Biochemist: The target is the protein component of ribonuclease P from Heliobacteriaceae, part of the enzyme that trims precursor tRNAs.

Its sequence is: MLARHYRLRRNEDFQKVYKRGKSYGGQYVVLYRLQPRLPDIPSCRRFGFSVSSKVGKANVRNRVKRMLREICRRHGLRADDGSDIILIARSKIKGIPFRQVEQDVIKLFKRAKLGPGG

The starting design is a 92-residue minibinder: SQAEEDEREYRRLRELARGALRNMVEGVSSGRPEDIRDIRENAEFLQEVIGMLAELNPAAARDFQAAATAFEAGDYAEARRRLDELRRKYPN

The two are predicted to dock like this:
Amino acid sequence: MLARHYRLRRNEDFQKVYKRGKSYGGQYVVLYRLQPRLPDIPSCRRFGFSVSSKVGKANVRNRVKRMLREICRRHGLRADDGSDIILIARSKIKGIPFRQVEQDVIKLFKRAKLGPGG
Amino acid sequence: SQAEEDEREYRRLRELARGALRNMVEGVSSGRPEDIRDIRENAEFLQEVIGMLAELNPAAARDFQAAATAFEAGDYAEARRRLDELRRKYPN
Repeated sequence: MLARHYRLRRNEDFQKVYKRGKSYGGQYVVLYRLQPRLPDIPSCRRFGFSVSSKVGKANVRNRVKRMLREICRRHGLRADDGSDIILIARSKIKGIPFRQVEQDVIKLFKRAKLGPGG
Repeated sequence: SQAEEDEREYRRLRELARGALRNMVEGVSSGRPEDIRDIRENAEFLQEVIGMLAELNPAAARDFQAAATAFEAGDYAEARRRLDELRRKYPN
């Protein structure tokens, strides 16, 4: 499970990432990344998750959020660069197996210079 | 309540639409290969979001669709102008 201190939680922080962050479009997930301006002091990455009601009812949306959190735990904690990152589930994610979504996110991490091999 | 959920969803969808459109417009301006690759997926995502917006606020959906249509026609100056108008009309 992704620890709480790695979670982006405040609405104002989400807004900053959407407004100023760079987006990377995937098949099932869209990734936004905002880097700190002055990374003089290392800080942990923070991850936010966005899943619309069009993905499904609450239990389906929560399952998708848990899946994305686990992918971030596995692949997103390689450096404390202070990035704020939002993963947005596309409607196409509905019913897609974990490994297929995982591969999509790994490619996004690589393009965003966040994961191994990136 | 349902009304509170709809308002939160509307505001979220609006943020997502504006973000997708901004990154498409900036991607074209940058000319970087990775940014250009992302334009197609962001454009598809923007259409998904506009469709969901139309169920909650048809006027907002039409505003975002006008910008998306300008972008798809290759009129990037018009798309950028409409994006600027959206930022003023829908502050967050």

Where does it sit on the target?

Structural biologist: The binder's first two helices lie across target strands bearing Ser23, Val30, Tyr32, Ser50 and Ile88, beside a target helix carrying Tyr18. Basic target residues, including Lys22, Lys54, Arg90 and Arg111, also line the site. All structures and binding effects here come from predicted complexes and their scoring, not from measurement.

Biochemist: Call the best design at each point the parent. What does D35A do, in the binder's second helix?

Structural biologist: It scores about level with the parent, which stays. Asp35 forms a salt bridge with target Lys22, while alanine has no lasting partner, so that bridge seems dispensable.

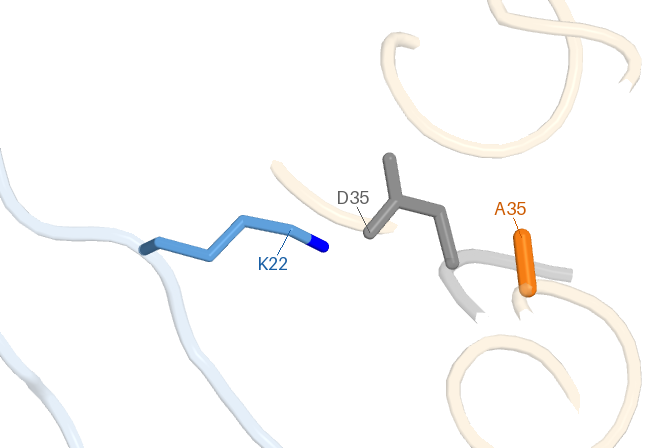
D35A beside target Lys22, with the old side chain in gray, the new one in orange and the target in blue. Throughout, dashed lines are the polar contacts of just the one model drawn; the description keeps to bonds found in a majority of the models.

Biochemist: And G19Y, in the first helix?

Structural biologist: That variant ranks lower. Gly19 only grazes target Tyr18 and Tyr32, and with tyrosine there the binder cannot be placed reliably. There may be too little room for a ring.

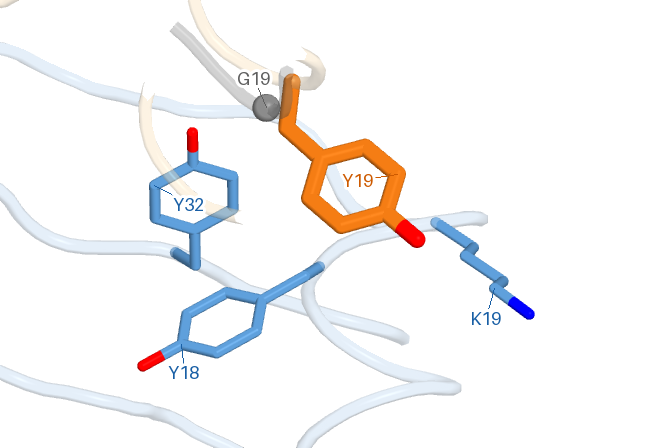
G19Y with target Tyr18, Lys19 and Tyr32.

Biochemist: What about R22N, a turn further along?

Structural biologist: Its rank is essentially unchanged, so the parent keeps Arg22. Arginine hydrogen-bonds to the target backbone at Lys19 and Gly21. The shorter asparagine makes no consistent contact, and binder Asn23 also loses its bond to the backbone of target Ser23. The contacts don't explain why this costs so little.

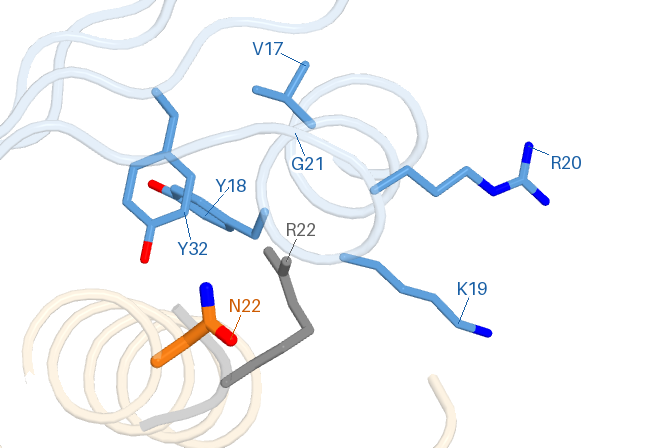
R22N with target Val17 through Gly21 and Tyr32.

Biochemist: How does E48A fare, in the second helix?

Structural biologist: It scores far below the parent. Glu48 forms a salt bridge with target Arg90 and hydrogen-bonds to both the backbone and side chain of target Ser91. Alanine's methyl group can do none of this, and the binder's placement becomes uncertain, suggesting that the carboxylate is an anchor.

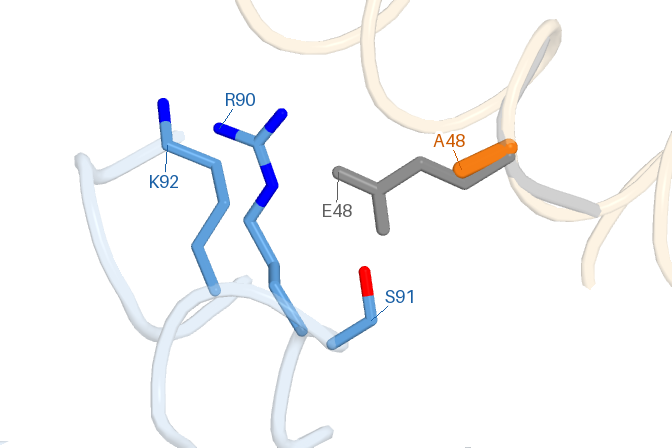
E48A laid onto the parent's pose, with target Arg90, Ser91 and Lys92.

Biochemist: What happens with L16Q, in the first helix?

Structural biologist: The modelled interaction gets stronger, and this variant becomes the parent. Leu16 rests against target Tyr18 and Ile88. Glutamine keeps that packing and adds hydrogen bonds to target Tyr18 and Ser50, so its amide probably suits a patch that mixes nonpolar surface with hydroxyls. Among other shifts, binder Arg22 now lies against target Arg20, and binder Asn23 trades a bond to the side chain of target Ser23 for one to the backbone of target Gly21.

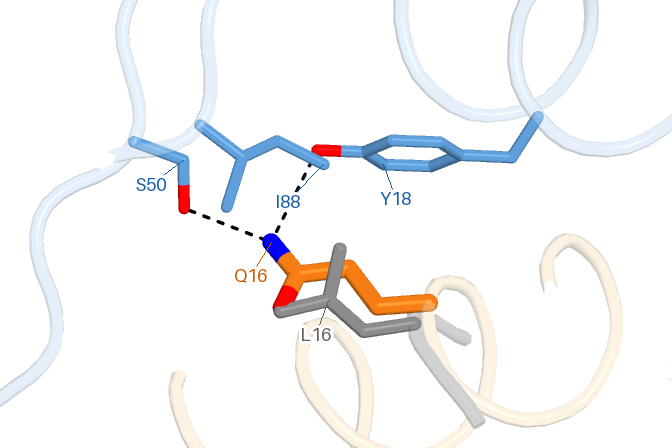
L16Q with target Tyr18, Ser50 and Ile88.

Biochemist: D38R reverses a charge in the second helix. What follows?

Structural biologist: It ranks far lower than this parent. Asp38 touches target Tyr24, hydrogen-bonds to the backbone of target Gly25 and pairs with target Arg111. With arginine, the prediction settles on no trustworthy arrangement, so there are no new contacts to explain the drop.

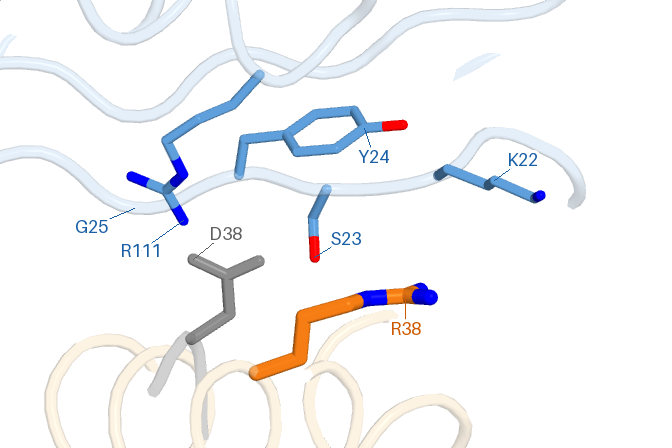
D38R with target Lys22 through Gly25 and Arg111.

Biochemist: And R12T, in the first helix?

Structural biologist: It is superior by the score and is carried forward. In the parent, Arg12 only brushes target Ser50, and threonine is just as marginal against target Tyr18 and Ser50. The gains lie elsewhere: binder Glu9 bonds to the backbone of target Ser53, and binder Asn23 recovers its bond to the side chain of target Ser23. Removing a long, positive side chain may let the helix settle against this basic target.

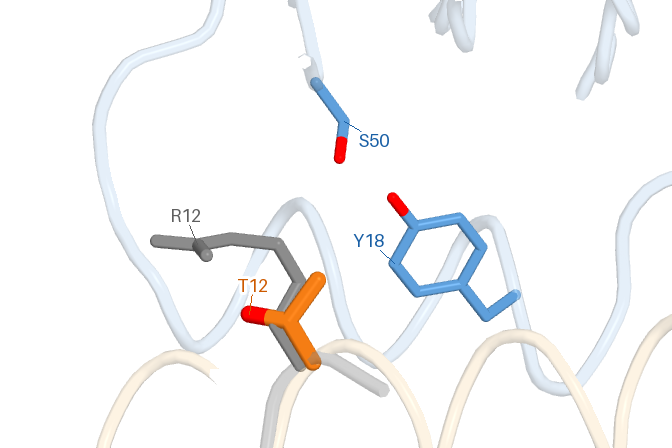
R12T with target Tyr18 and Ser50.

Biochemist: The parent now has Thr12 and Gln16. What does Q16V do?

Structural biologist: The modelled interaction gets much weaker. Valine still meets target Tyr18 and Ile88, and its backbone bonds to target Tyr32, but glutamine's bonds to target Tyr18 and Ser50 are gone. Binder Glu9 also loses its bonds to target Ser53. Packing alone appears to be a poor replacement.

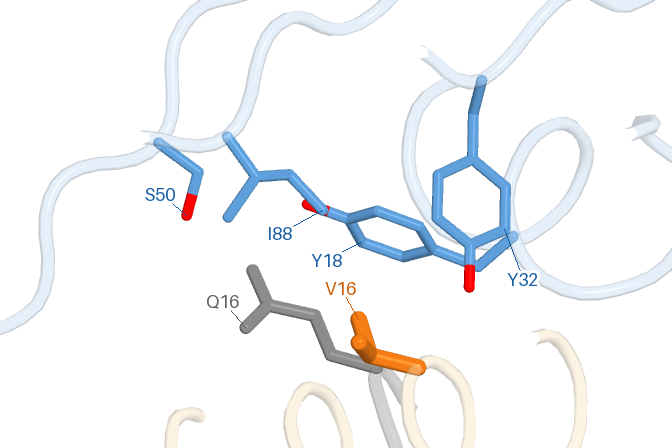
Q16V with target Tyr18, Tyr32, Ser50 and Ile88.

Biochemist: How about N23F, also in the first helix?

Structural biologist: That one is far inferior by the score. Asn23 sits against target Ser23, bonding to its hydroxyl and to the target backbone at Gly21 and Ser23. Phenylalanine merely skims that serine. The likely problem is that its ring cannot replace the amide's hydrogen bonds.

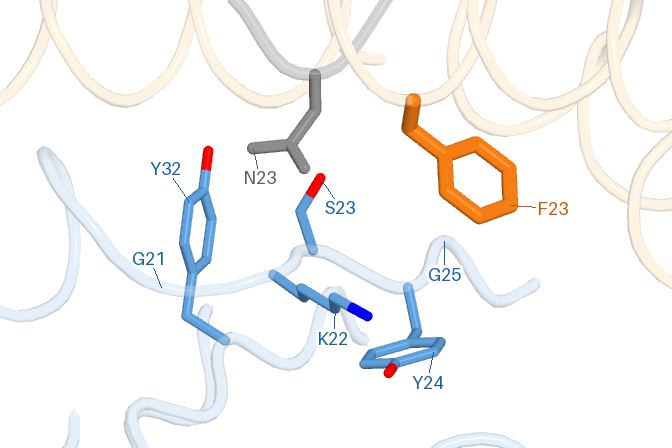
N23F with target Gly21 through Gly25 and Tyr32.

Biochemist: And the substitution F45K, in the second helix?

Structural biologist: It scores far below the parent. Phe45 covers target Val30 and Ile88, whereas lysine reaches only the valine. A broad aromatic ring presumably fits this hydrophobic strand surface better than a flexible, charged chain.

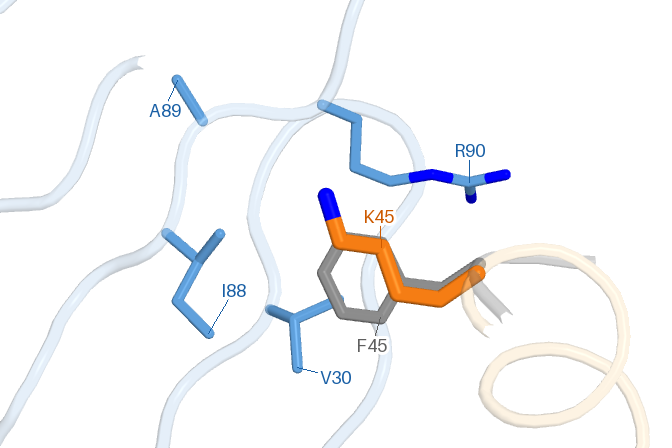
F45K with target Val30, Ile88, Ala89 and Arg90.

Biochemist: What does Q16Y give?

Structural biologist: A variant that ranks far lower. Tyrosine keeps the packing against target Tyr18 and Ile88 and even bonds to target Ser50, but the hydrogen bond to Tyr18 is missing. Binder Glu48 also loses its bond to the backbone of target Ser91, so the larger ring may disturb how the second helix sits.

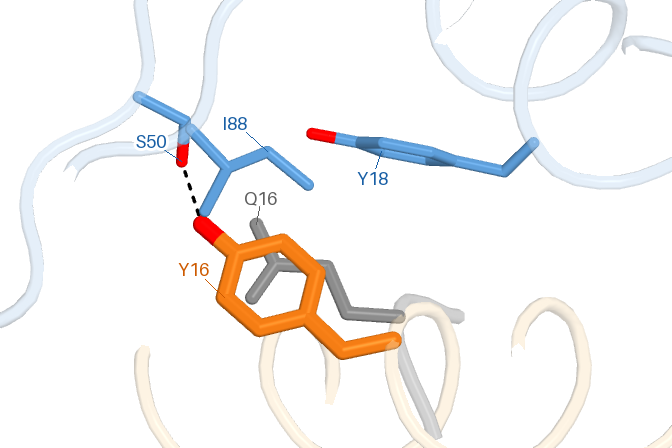
Q16Y with target Tyr18, Ser50 and Ile88.

Biochemist: N23Q lengthens the side chain by one methylene. How does it compare?

Structural biologist: The modelled interaction becomes much weaker. Glutamine still touches target Ser23 but makes none of asparagine's hydrogen bonds to target Gly21 and Ser23. As with phenylalanine, binder Glu9 also loses its bond to the backbone of target Ser53. Having an amide seems insufficient unless it is held at asparagine's reach.

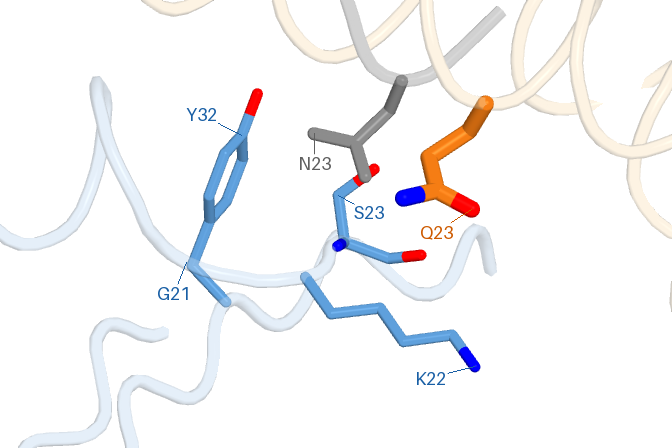
N23Q with target Gly21, Lys22, Ser23 and Tyr32.

Biochemist: And Q16M?

Structural biologist: By the score, it is far inferior. Methionine is close to glutamine in size, lies against target Tyr18 and Ile88, and bonds through its backbone to target Tyr32. Yet it forms no hydrogen bond to target Tyr18 or Ser50. Of the residues tried here, only glutamine bonds to both, which probably explains its advantage.

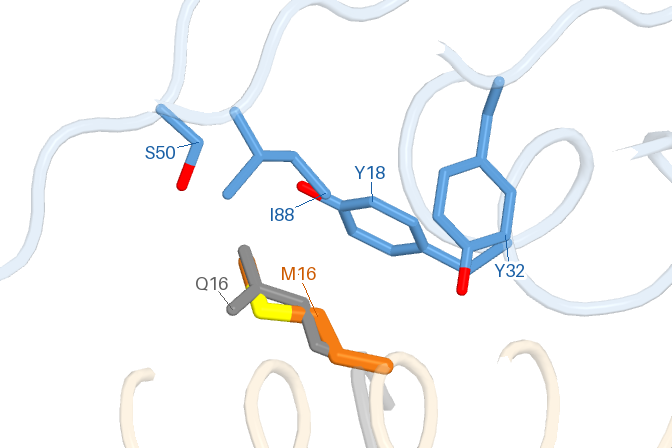
Q16M with target Tyr18, Tyr32, Ser50 and Ile88.

Biochemist: What does D38R do on the current parent?

Structural biologist: Here it scores far above the parent and replaces it. Asp38 had a salt bridge with target Arg111. Arginine instead lies along target Lys22 and Tyr24 and bonds to the backbone of target Ser23, while binder Glu34 takes over the pairing with Arg111. This apparently outweighs the lost bridges from binder Asp35 and Glu41 to target Lys22 and Arg90, and binder Asn23's lost bond to the target Ser23 hydroxyl.

The earlier D38R variant differs only in having Arg12 rather than Thr12. The substitution's predicted effect therefore depends on its background, though the contacts don't show why.

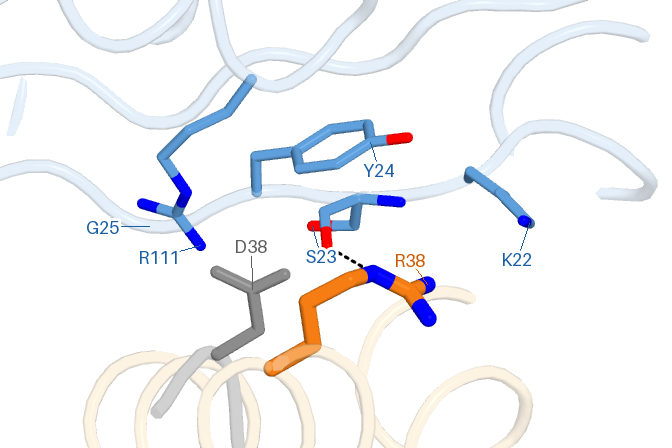
D38R in the Thr12 background, with target Lys22 through Gly25 and Arg111.

Biochemist: With Arg38 in place, what about E9P, in the first helix?

Structural biologist: It ranks far lower. Glu9 nestles against target Ser52 and Ser53, bonding to the latter's backbone and hydroxyl. The proline variant has no dependable docking position. Proline cannot supply those side-chain bonds and tends to distort helices, and either could contribute.

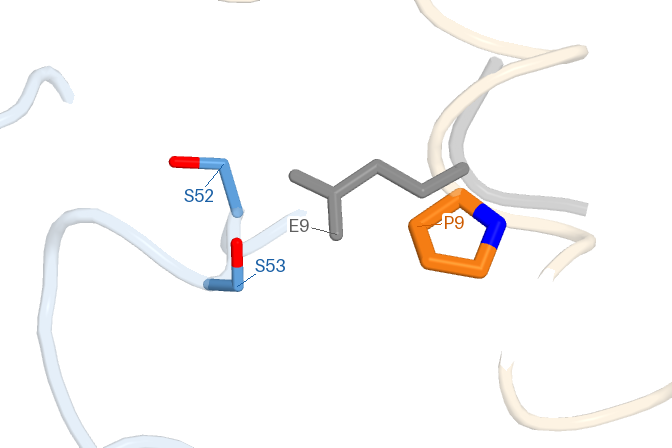
E9P laid onto the parent's pose, with target Ser52 and Ser53.

Biochemist: And G19V?

Structural biologist: The modelled interaction gets much weaker. Valine presses against target Tyr18 and Tyr32, which glycine hardly reaches. However, the backbone of binder Ala20 loses its bond to target Tyr32, and binder Arg22 loses contact with target Arg20. Binder Asn23 regains the target Ser23 hydroxyl but releases the backbone of target Gly21. Together with G19Y, this suggests that added bulk displaces the neighbours.

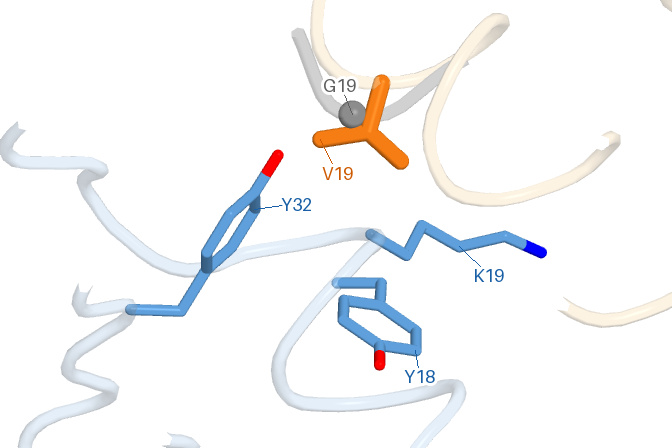
G19V with target Tyr18, Lys19 and Tyr32.

Biochemist: Which design ranks highest overall?

Structural biologist: The one carrying R12T, L16Q and D38R. It scores far above the start, and its interface is predicted with confidence.

Its sequence is: SQAEEDEREYRTLREQARGALRNMVEGVSSGRPEDIRRIRENAEFLQEVIGMLAELNPAAARDFQAAATAFEAGDYAEARRRLDELRRKYPN

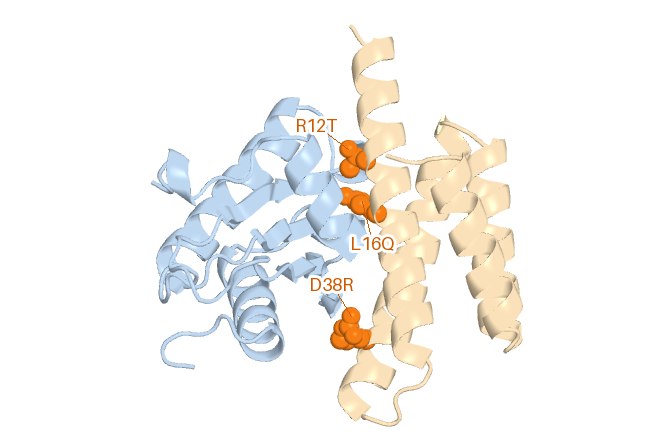
The whole final complex, with the target in pale blue, the binder in pale orange and the side chains from R12T, L16Q and D38R as orange spheres.

Biochemist: So what does this target want from a binder?

Structural biologist: On the binder's first helix, the predictions favor precisely fitted polar groups: Gln16 for target Tyr18 and Ser50, Asn23 for the target backbone at Gly21 and Ser23, and Glu9 for target Ser53. They also prefer glycine at binder position 19 and threonine over arginine at 12.

On the second helix, they favor aromatic Phe45 over target Val30 and Ile88, and acidic Glu48 at target Arg90 and Ser91. Binder Arg38 is favored along target Lys22 and Tyr24, but only in the Thr12 background.

In the binder, the predictions argue against proline at 9, hydrophobic or aromatic replacements at 16, bulk at 19, larger side chains at 23, lysine at 45 and removing the carboxylate at 48.